Scientist: The antibody Fv covers a mostly helical surface, with adjoining loop residues, on an HPt domain-containing protein from Clostridia.

The target sequence is: MEKDEKKMDIQKLSEETGCNLQAALGRLNGMEALYGRLLKKFIDDSTFQELKEAVKAEDLKAIETKAHTLKGTAANLGLDILSEKSHEIVCAVREGRPEETKALFAECEARYERILAALRRME

The starting Fv is: VH: QVQLVQSGAEVKKPGASVKVSCKGSGYINDFLALHWVRQAPGQRLEWIGEIFPNFDFTKYNQKFKGRVTLTVDISASTAYMELSSLRSEDTAVYYCARPGEGMSYGTLGIWGQGTLVTVSS VL: DVVMTQSPLSLPVTPGEPASISCRSSQSLQNSLGNNYLNWYLQKPGQSPQLLIYGASNRASGVPDRFSGSGSGTDFTLKISRVEAEDVGVYYCMQALQSPYTFGQGTKVEIK

Co-folded model of the target and the binder:
């Protein structure tokens, strides 16, 4: 089986996500198999759903924690658009603007769903 | 600014296990990977493995196969390395380390202070 | 495993003079993107290792510009343009291209 040898089309995926995935691959030492595995784990990761629930519950501590996790994970995977939107949510909580979190989350969700759709097509 | 603080020195007998902790000064899940490295007296540095806290994913140096386990307790902001079936040649200083900002994941830019583990009969 | 070989293993130096350390890998450390995954560390007496150079030639934050790295593929060099007393310790190269990551034997730099 060729299960462990997957050749990602990094350029196509970068175009579909709107993100520079070559730079992220570079930070992963060019290890395409590792990058693919981490992207797959990101697809299955519960952090985004937990953030969504925290926003619904208006749980400011959970919003900050989950948005901060998503920001860092997205940045390390090269999903910079998502990282930036997640950062805006963190800032809203830390700077005392919790009323902005629902609108910011809606923007974050739109980017997340576009990215996930692209990643799933490459599975 | 980010610091990694490790647990204190340990003395163990052959056949025992040791669990070394590594506490981050910030959120442990701010960084994608944490590495463990050891150095026996007078020897070169030796990579043990890495853990990706947000992905429940580990990679180990095959040399330690079956004897090493890397874990993270996110709520405690602490990573752990457990080494079992200790031998005298496992006497070493054990380090945790992580990449610095903007560096590749295998670049060890920030190091813990080290934990001496002594295995003697 | 990728074998990393340093030379010399012992390097007595006079302060103010240059020093050079060679590191050779058993396989190329250059990936398909052209990056070299070779790092240099200094371990001062009684301390944890500290990163000096990453990606063959990039100085880590806070590292003096008297340190420079060069090379590609399998052959790499660390240079200290003018050695200072604080530069004593053991220098290690490390490959970070493929698991397991591996270190050279170390080069002990000391004042003669």

How should I read the comparisons?

Colleague: Structures and binding changes alike are computed predictions, with no laboratory measurement behind them. HC and LC mark the antibody's heavy and light chains, each numbered sequentially. Every step is compared with the template, the best design so far.

Scientist: The first step puts proline in place of HC Tyr105, which rests against target Leu28 and shares a backbone hydrogen bond with target Arg27. What happens?

Colleague: Computed binding goes down sharply, and no reliable pose emerges. Proline lacks a backbone NH and restricts the loop, so it may disrupt that pairing as well as removing the aromatic ring.

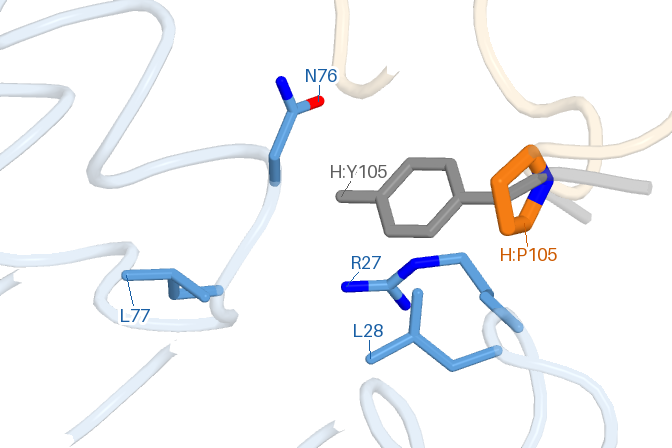
Proline (orange) in place of HC Tyr105 (gray), with target Arg27, Leu28, Asn76 and Leu77 in blue. Throughout, dashed lines are the polar contacts of just the one model drawn; the description keeps to bonds found in a majority of the models.

Scientist: What about threonine in place of HC Asn54 and tyrosine in place of HC Phe55? The asparagine hydrogen-bonds to target Thr73, and the phenylalanine sits among target Leu38, Lys41, Thr73 and Leu77.

Colleague: The pair sends computed binding far down, leaving the complex uncertain. An added hydroxyl may suit that largely nonpolar site poorly, but either mutation could be responsible.

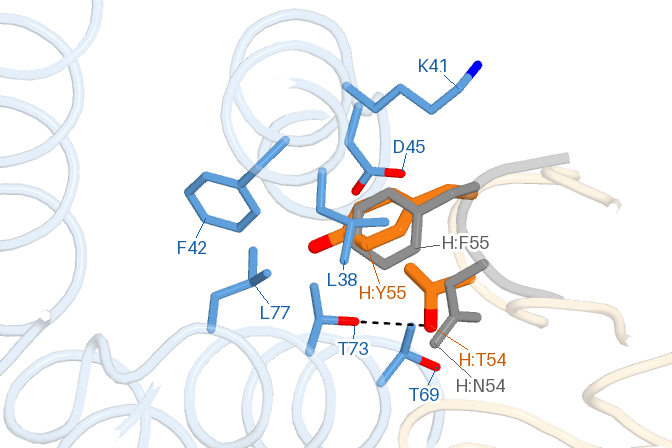
Threonine and tyrosine in place of HC Asn54 and Phe55, near target Leu38, Lys41 and Thr73.

Scientist: Next come glutamines in place of HC Tyr105, the partner of target Arg27 and Leu28, and LC Ala96, whose backbone hydrogen-bonds to target Asn29.

Colleague: Computed binding goes down steeply, with no dependable pose. Both replacements of HC Tyr105 fare badly, suggesting its ring matters, although the LC mutation clouds this case.

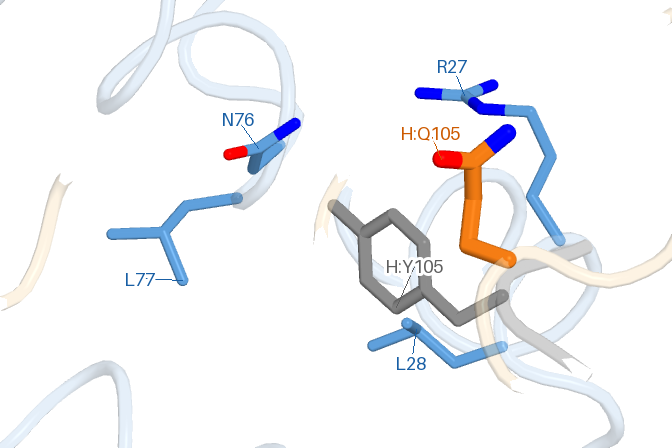
Glutamine in place of HC Tyr105, with target Arg27, Leu28, Asn76 and Leu77.

Scientist: And arginine in place of HC Phe52, with serine in place of HC Phe55? Both rings touch target Leu38.

Colleague: Down goes computed binding, by a wide margin, and the antibody cannot be placed with confidence. A charged side chain and a small polar one probably cover that hydrophobic patch poorly.

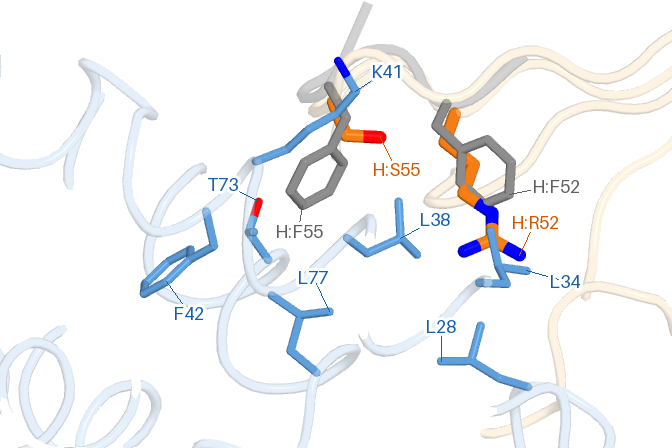
Arginine and serine in place of HC Phe52 and Phe55, overlaid on the template's pose near target Leu34, Leu38 and Lys41.

Scientist: How about tyrosine in place of HC Asp30, which hydrogen-bonds to target His68, and threonine in place of LC Asn31, which grazes target Asn29 and Gly30?

Colleague: Computed binding goes down. Neither new residue keeps a steady contact, though HC Tyr105 now meets target Asn29. Losing the histidine bond may contribute.

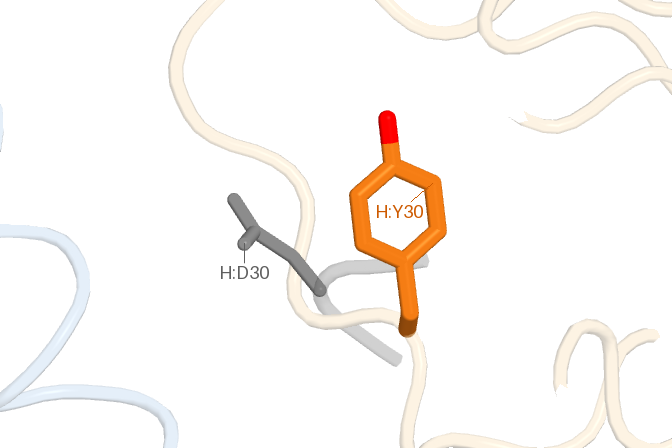
Tyrosine in place of HC Asp30, with the template overlaid on the new pose and no target residue close enough to show.

Scientist: What does glycine do in place of HC Lys59, which only brushes target Met31?

Colleague: It takes computed binding a long way down, with no trustworthy pose. So faint a contact doesn't explain that; perhaps glycine loosens the supporting backbone. The starting design remains the template.

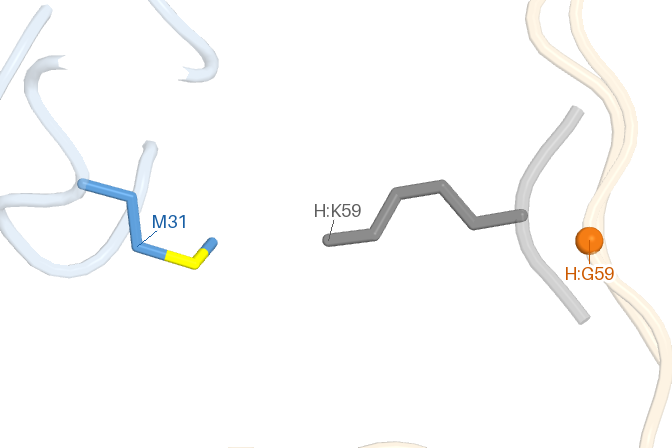
Glycine in place of HC Lys59, beside target Met31.

Scientist: Then there is leucine in place of LC Tyr37, which lies against target Asn29 and hydrogen-bonds to the backbone of target Gly26.

Colleague: Computed binding goes up, and this becomes the template. Leucine still touches target Asn29, and LC Leu33 settles against target Gly30, although the hydrogen bonds from the tyrosine and LC Ala96 disappear. The smaller side chain may let the target's loop sit more comfortably.

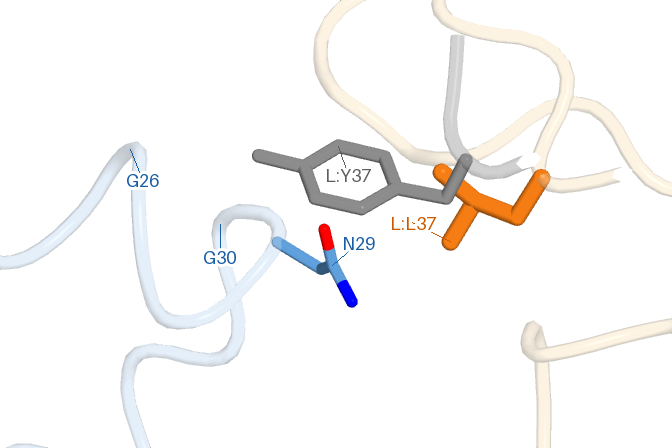
Leucine in place of LC Tyr37, with target Gly26, Asn29 and Gly30.

Scientist: What about serine in place of HC Phe55 alone? In this template the ring contacts target Leu38, Lys41, Thr73, Asn76 and Leu77.

Colleague: Computed binding goes down heavily. Serine reaches only target Lys41. HC Asn54 switches its hydrogen bond from target Asn76 to Thr73, and HC Tyr27 loses target Arg94. The ring seems to bridge two helices in a way serine cannot.

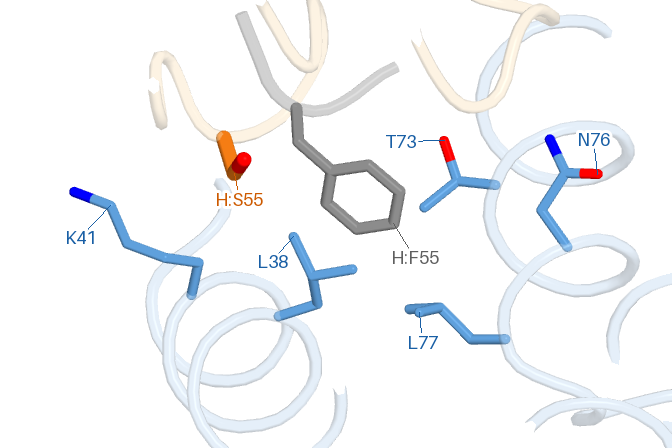
Serine in place of HC Phe55, among target Leu38, Lys41, Thr73, Asn76 and Leu77.

Scientist: Now take glutamate in place of HC Phe57, which leans on target Arg37 and Lys41, and glutamine in place of HC Ser104, which touches target Arg27 and hydrogen-bonds to target Asn29.

Colleague: Computed binding holds about level, so the template stays. Glutamate forms salt bridges with target Arg37 and Lys41, while glutamine hydrogen-bonds to target Asn29 and the Gly26 backbone. Those gains may only repay the lost ring and the cost of shedding water.

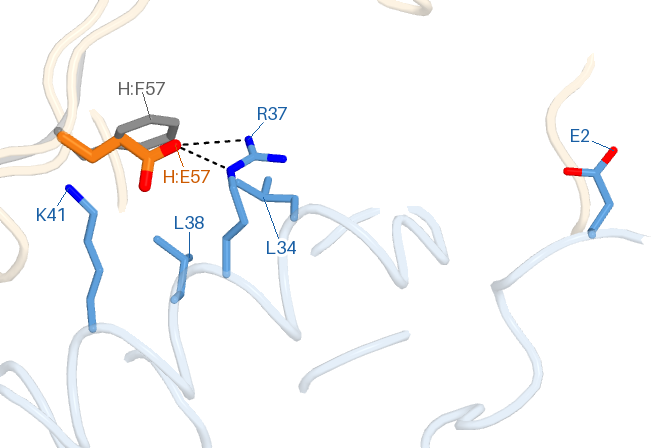
Glutamate in place of HC Phe57, near target Leu34, Arg37, Leu38 and Lys41.

Scientist: And leucine in place of HC Asn54, which here touches target Thr73 and hydrogen-bonds to target Asn76?

Colleague: That brings computed binding down. Leucine keeps the Thr73 contact, but its side chain cannot hydrogen-bond. HC Phe55 also loses target Asn76, while HC Asn29 gains bonds to the backbone of target His68 and Thr69. HC position 54 probably prefers a polar group.

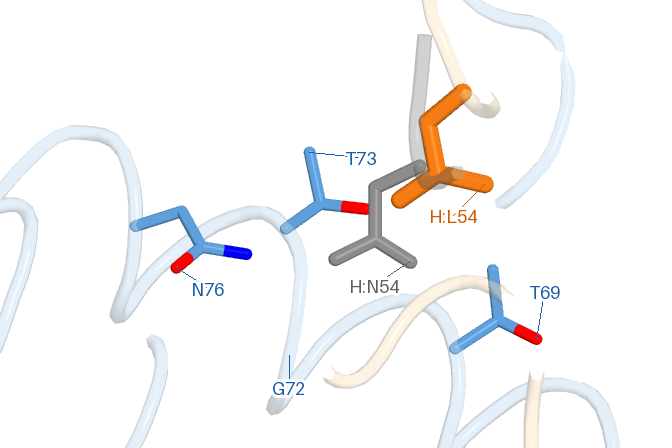
Leucine in place of HC Asn54, with target Thr69, Gly72, Thr73 and Asn76.

Scientist: What follows from tyrosines in place of HC Pro99, which has no stable target contact, and LC Ala96, now just skimming target Asn29?

Colleague: Computed binding goes up, and both join the template. The HC tyrosine only grazes target Asn76, and the LC one target Asn29 and Met31. Elsewhere some packing is lost, but HC Asn29, Asn54 and the Asp56 backbone gain hydrogen bonds to target Thr69, Thr73 and Lys41, respectively. The benefit may come from repositioned loops, and neither mutation can be credited alone.

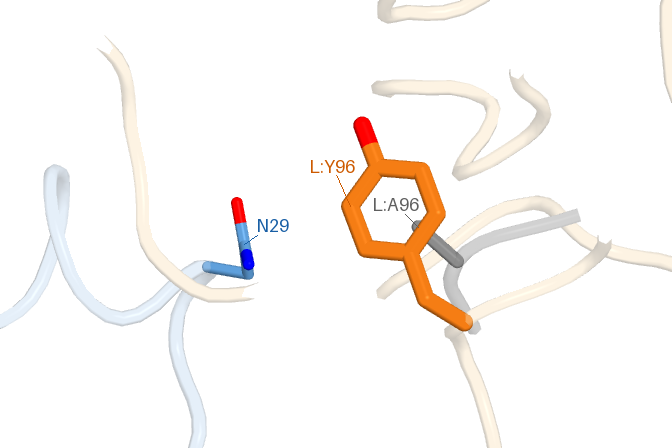
Tyrosine in place of LC Ala96, beside target Asn29.

Scientist: Consider threonine in place of HC Asn54, now bonded to target Thr73, with serine in place of LC Leu33, which covers target Gly30.

Colleague: With those, computed binding goes down. Threonine keeps the bond, but serine hardly reaches Gly30. Despite extra packing elsewhere, hydrogen bonds to target Lys41, His68 and Thr69 vanish. Either the lost leucine contact or threonine's branched shape could be the cause.

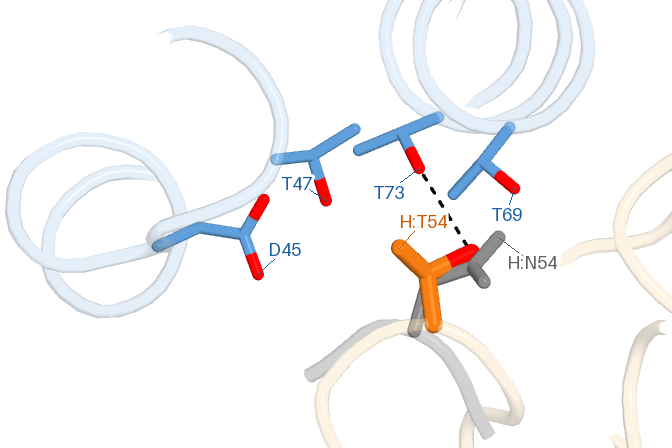
Threonine in place of HC Asn54, with target Asp45, Thr47, Thr69 and Thr73.

Scientist: What of tyrosine in place of HC Asp56, whose backbone hydrogen-bonds to target Lys41?

Colleague: Computed binding is essentially unchanged, and the mutation is not kept. Tyrosine merely brushes target Lys41 and Asp45, while HC Leu32 picks up target Leu38. This side chain appears to matter little.

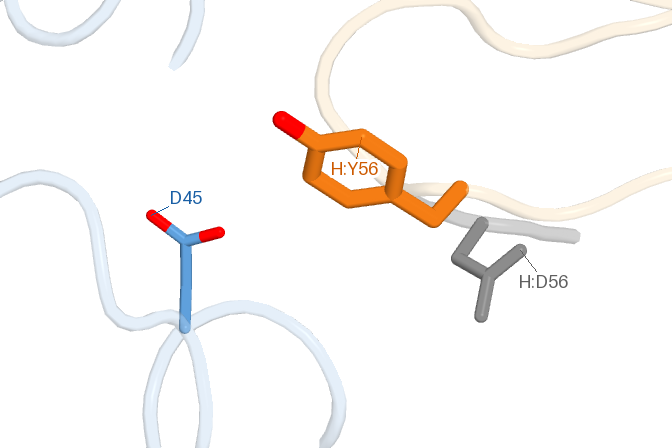
Tyrosine in place of HC Asp56, near target Asp45.

Scientist: And glutamine in place of HC Asn54, with glutamate in place of HC Asp56? The old residues bond to target Thr73 and Lys41, respectively.

Colleague: Computed binding goes up, making this the template. Glutamine rests on target Thr73 and hydrogen-bonds to target Asp45 and Thr47; glutamate has no lasting contact. HC Phe55 adds target Phe42 and Asp45, and the HC Asp30 backbone bonds to target Asn76. Glutamine's longer reach is a plausible reason, though no variant isolates it.

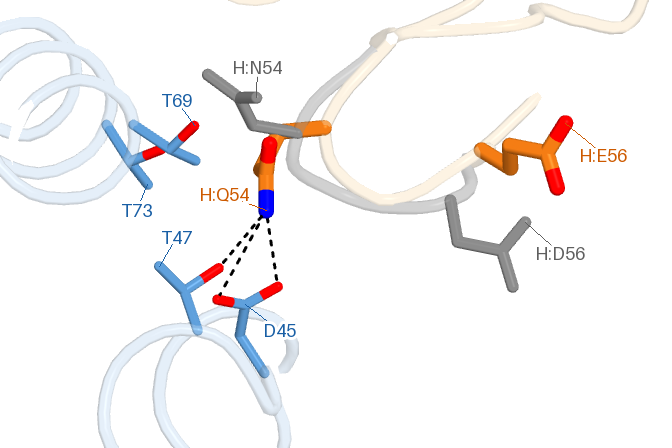
Glutamine and glutamate in place of HC Asn54 and Asp56, with target Asp45, Thr47, Thr69 and Thr73.

Scientist: How about tyrosine in place of HC Phe52, which contacts target Leu34 and Leu38, and tryptophan in place of HC Phe57, which contacts target Arg37, Leu38 and Lys41?

Colleague: Computed binding goes down a great deal. Tyrosine keeps only target Leu38, while tryptophan adds target Leu34. HC Asp30 and Gln54 lose their bonds to target Asn76 and Thr47, and HC Ser104 leaves target Arg27. The bulkier pair may push neighbouring loops out of position.

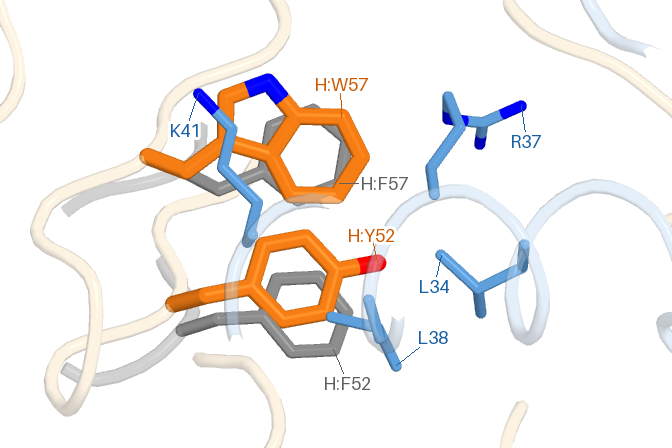
Tyrosine and tryptophan in place of HC Phe52 and Phe57, with target Leu34, Arg37, Leu38 and Lys41.

Scientist: Which design ranks highest overall?

Colleague: The one carrying HC Gln54, Glu56 and Tyr99 with LC Leu37 and Tyr96. Its computed binding is far above the start's, and its interface is confidently predicted.

Its sequence is: VH: QVQLVQSGAEVKKPGASVKVSCKGSGYINDFLALHWVRQAPGQRLEWIGEIFPQFEFTKYNQKFKGRVTLTVDISASTAYMELSSLRSEDTAVYYCARYGEGMSYGTLGIWGQGTLVTVSS VL: DVVMTQSPLSLPVTPGEPASISCRSSQSLQNSLGNNLLNWYLQKPGQSPQLLIYGASNRASGVPDRFSGSGSGTDFTLKISRVEAEDVGVYYCMQYLQSPYTFGQGTKVEIK

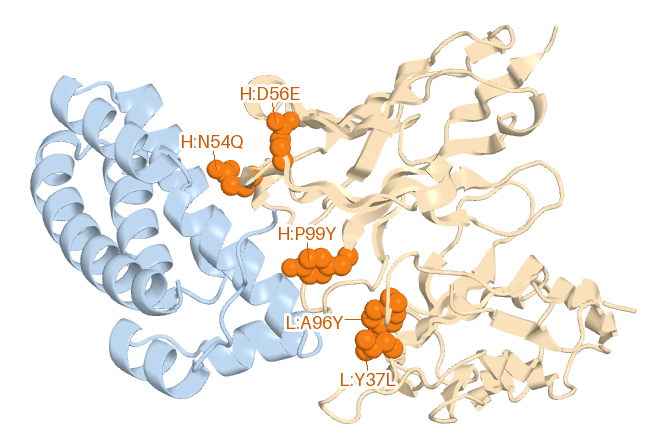
The final complex, with the target pale blue, the antibody pale orange and side chains that differ from the start as orange spheres.

Scientist: So what does this target want from a binder?

Colleague: The predictions favor an aromatic core: HC Phe55 between target Leu38, Lys41 and Thr73, HC Tyr105 along target Arg27 and Leu28, and probably HC Phe52 on target Leu34 and Leu38. They favor leucine over tyrosine at LC 37, against target Asn29. On paired evidence, they also favor a long amide at HC 54, reaching target Asp45 and Thr47, and tyrosines at HC 99 and LC 96. HC 56 looks tolerant, and HC 57 accepts glutamate, at least alongside HC Gln104.

They argue against serine at HC 55, leucine at HC 54, glycine at HC 59, removing the HC Tyr105 ring, and enlarging HC Phe52 and Phe57 together.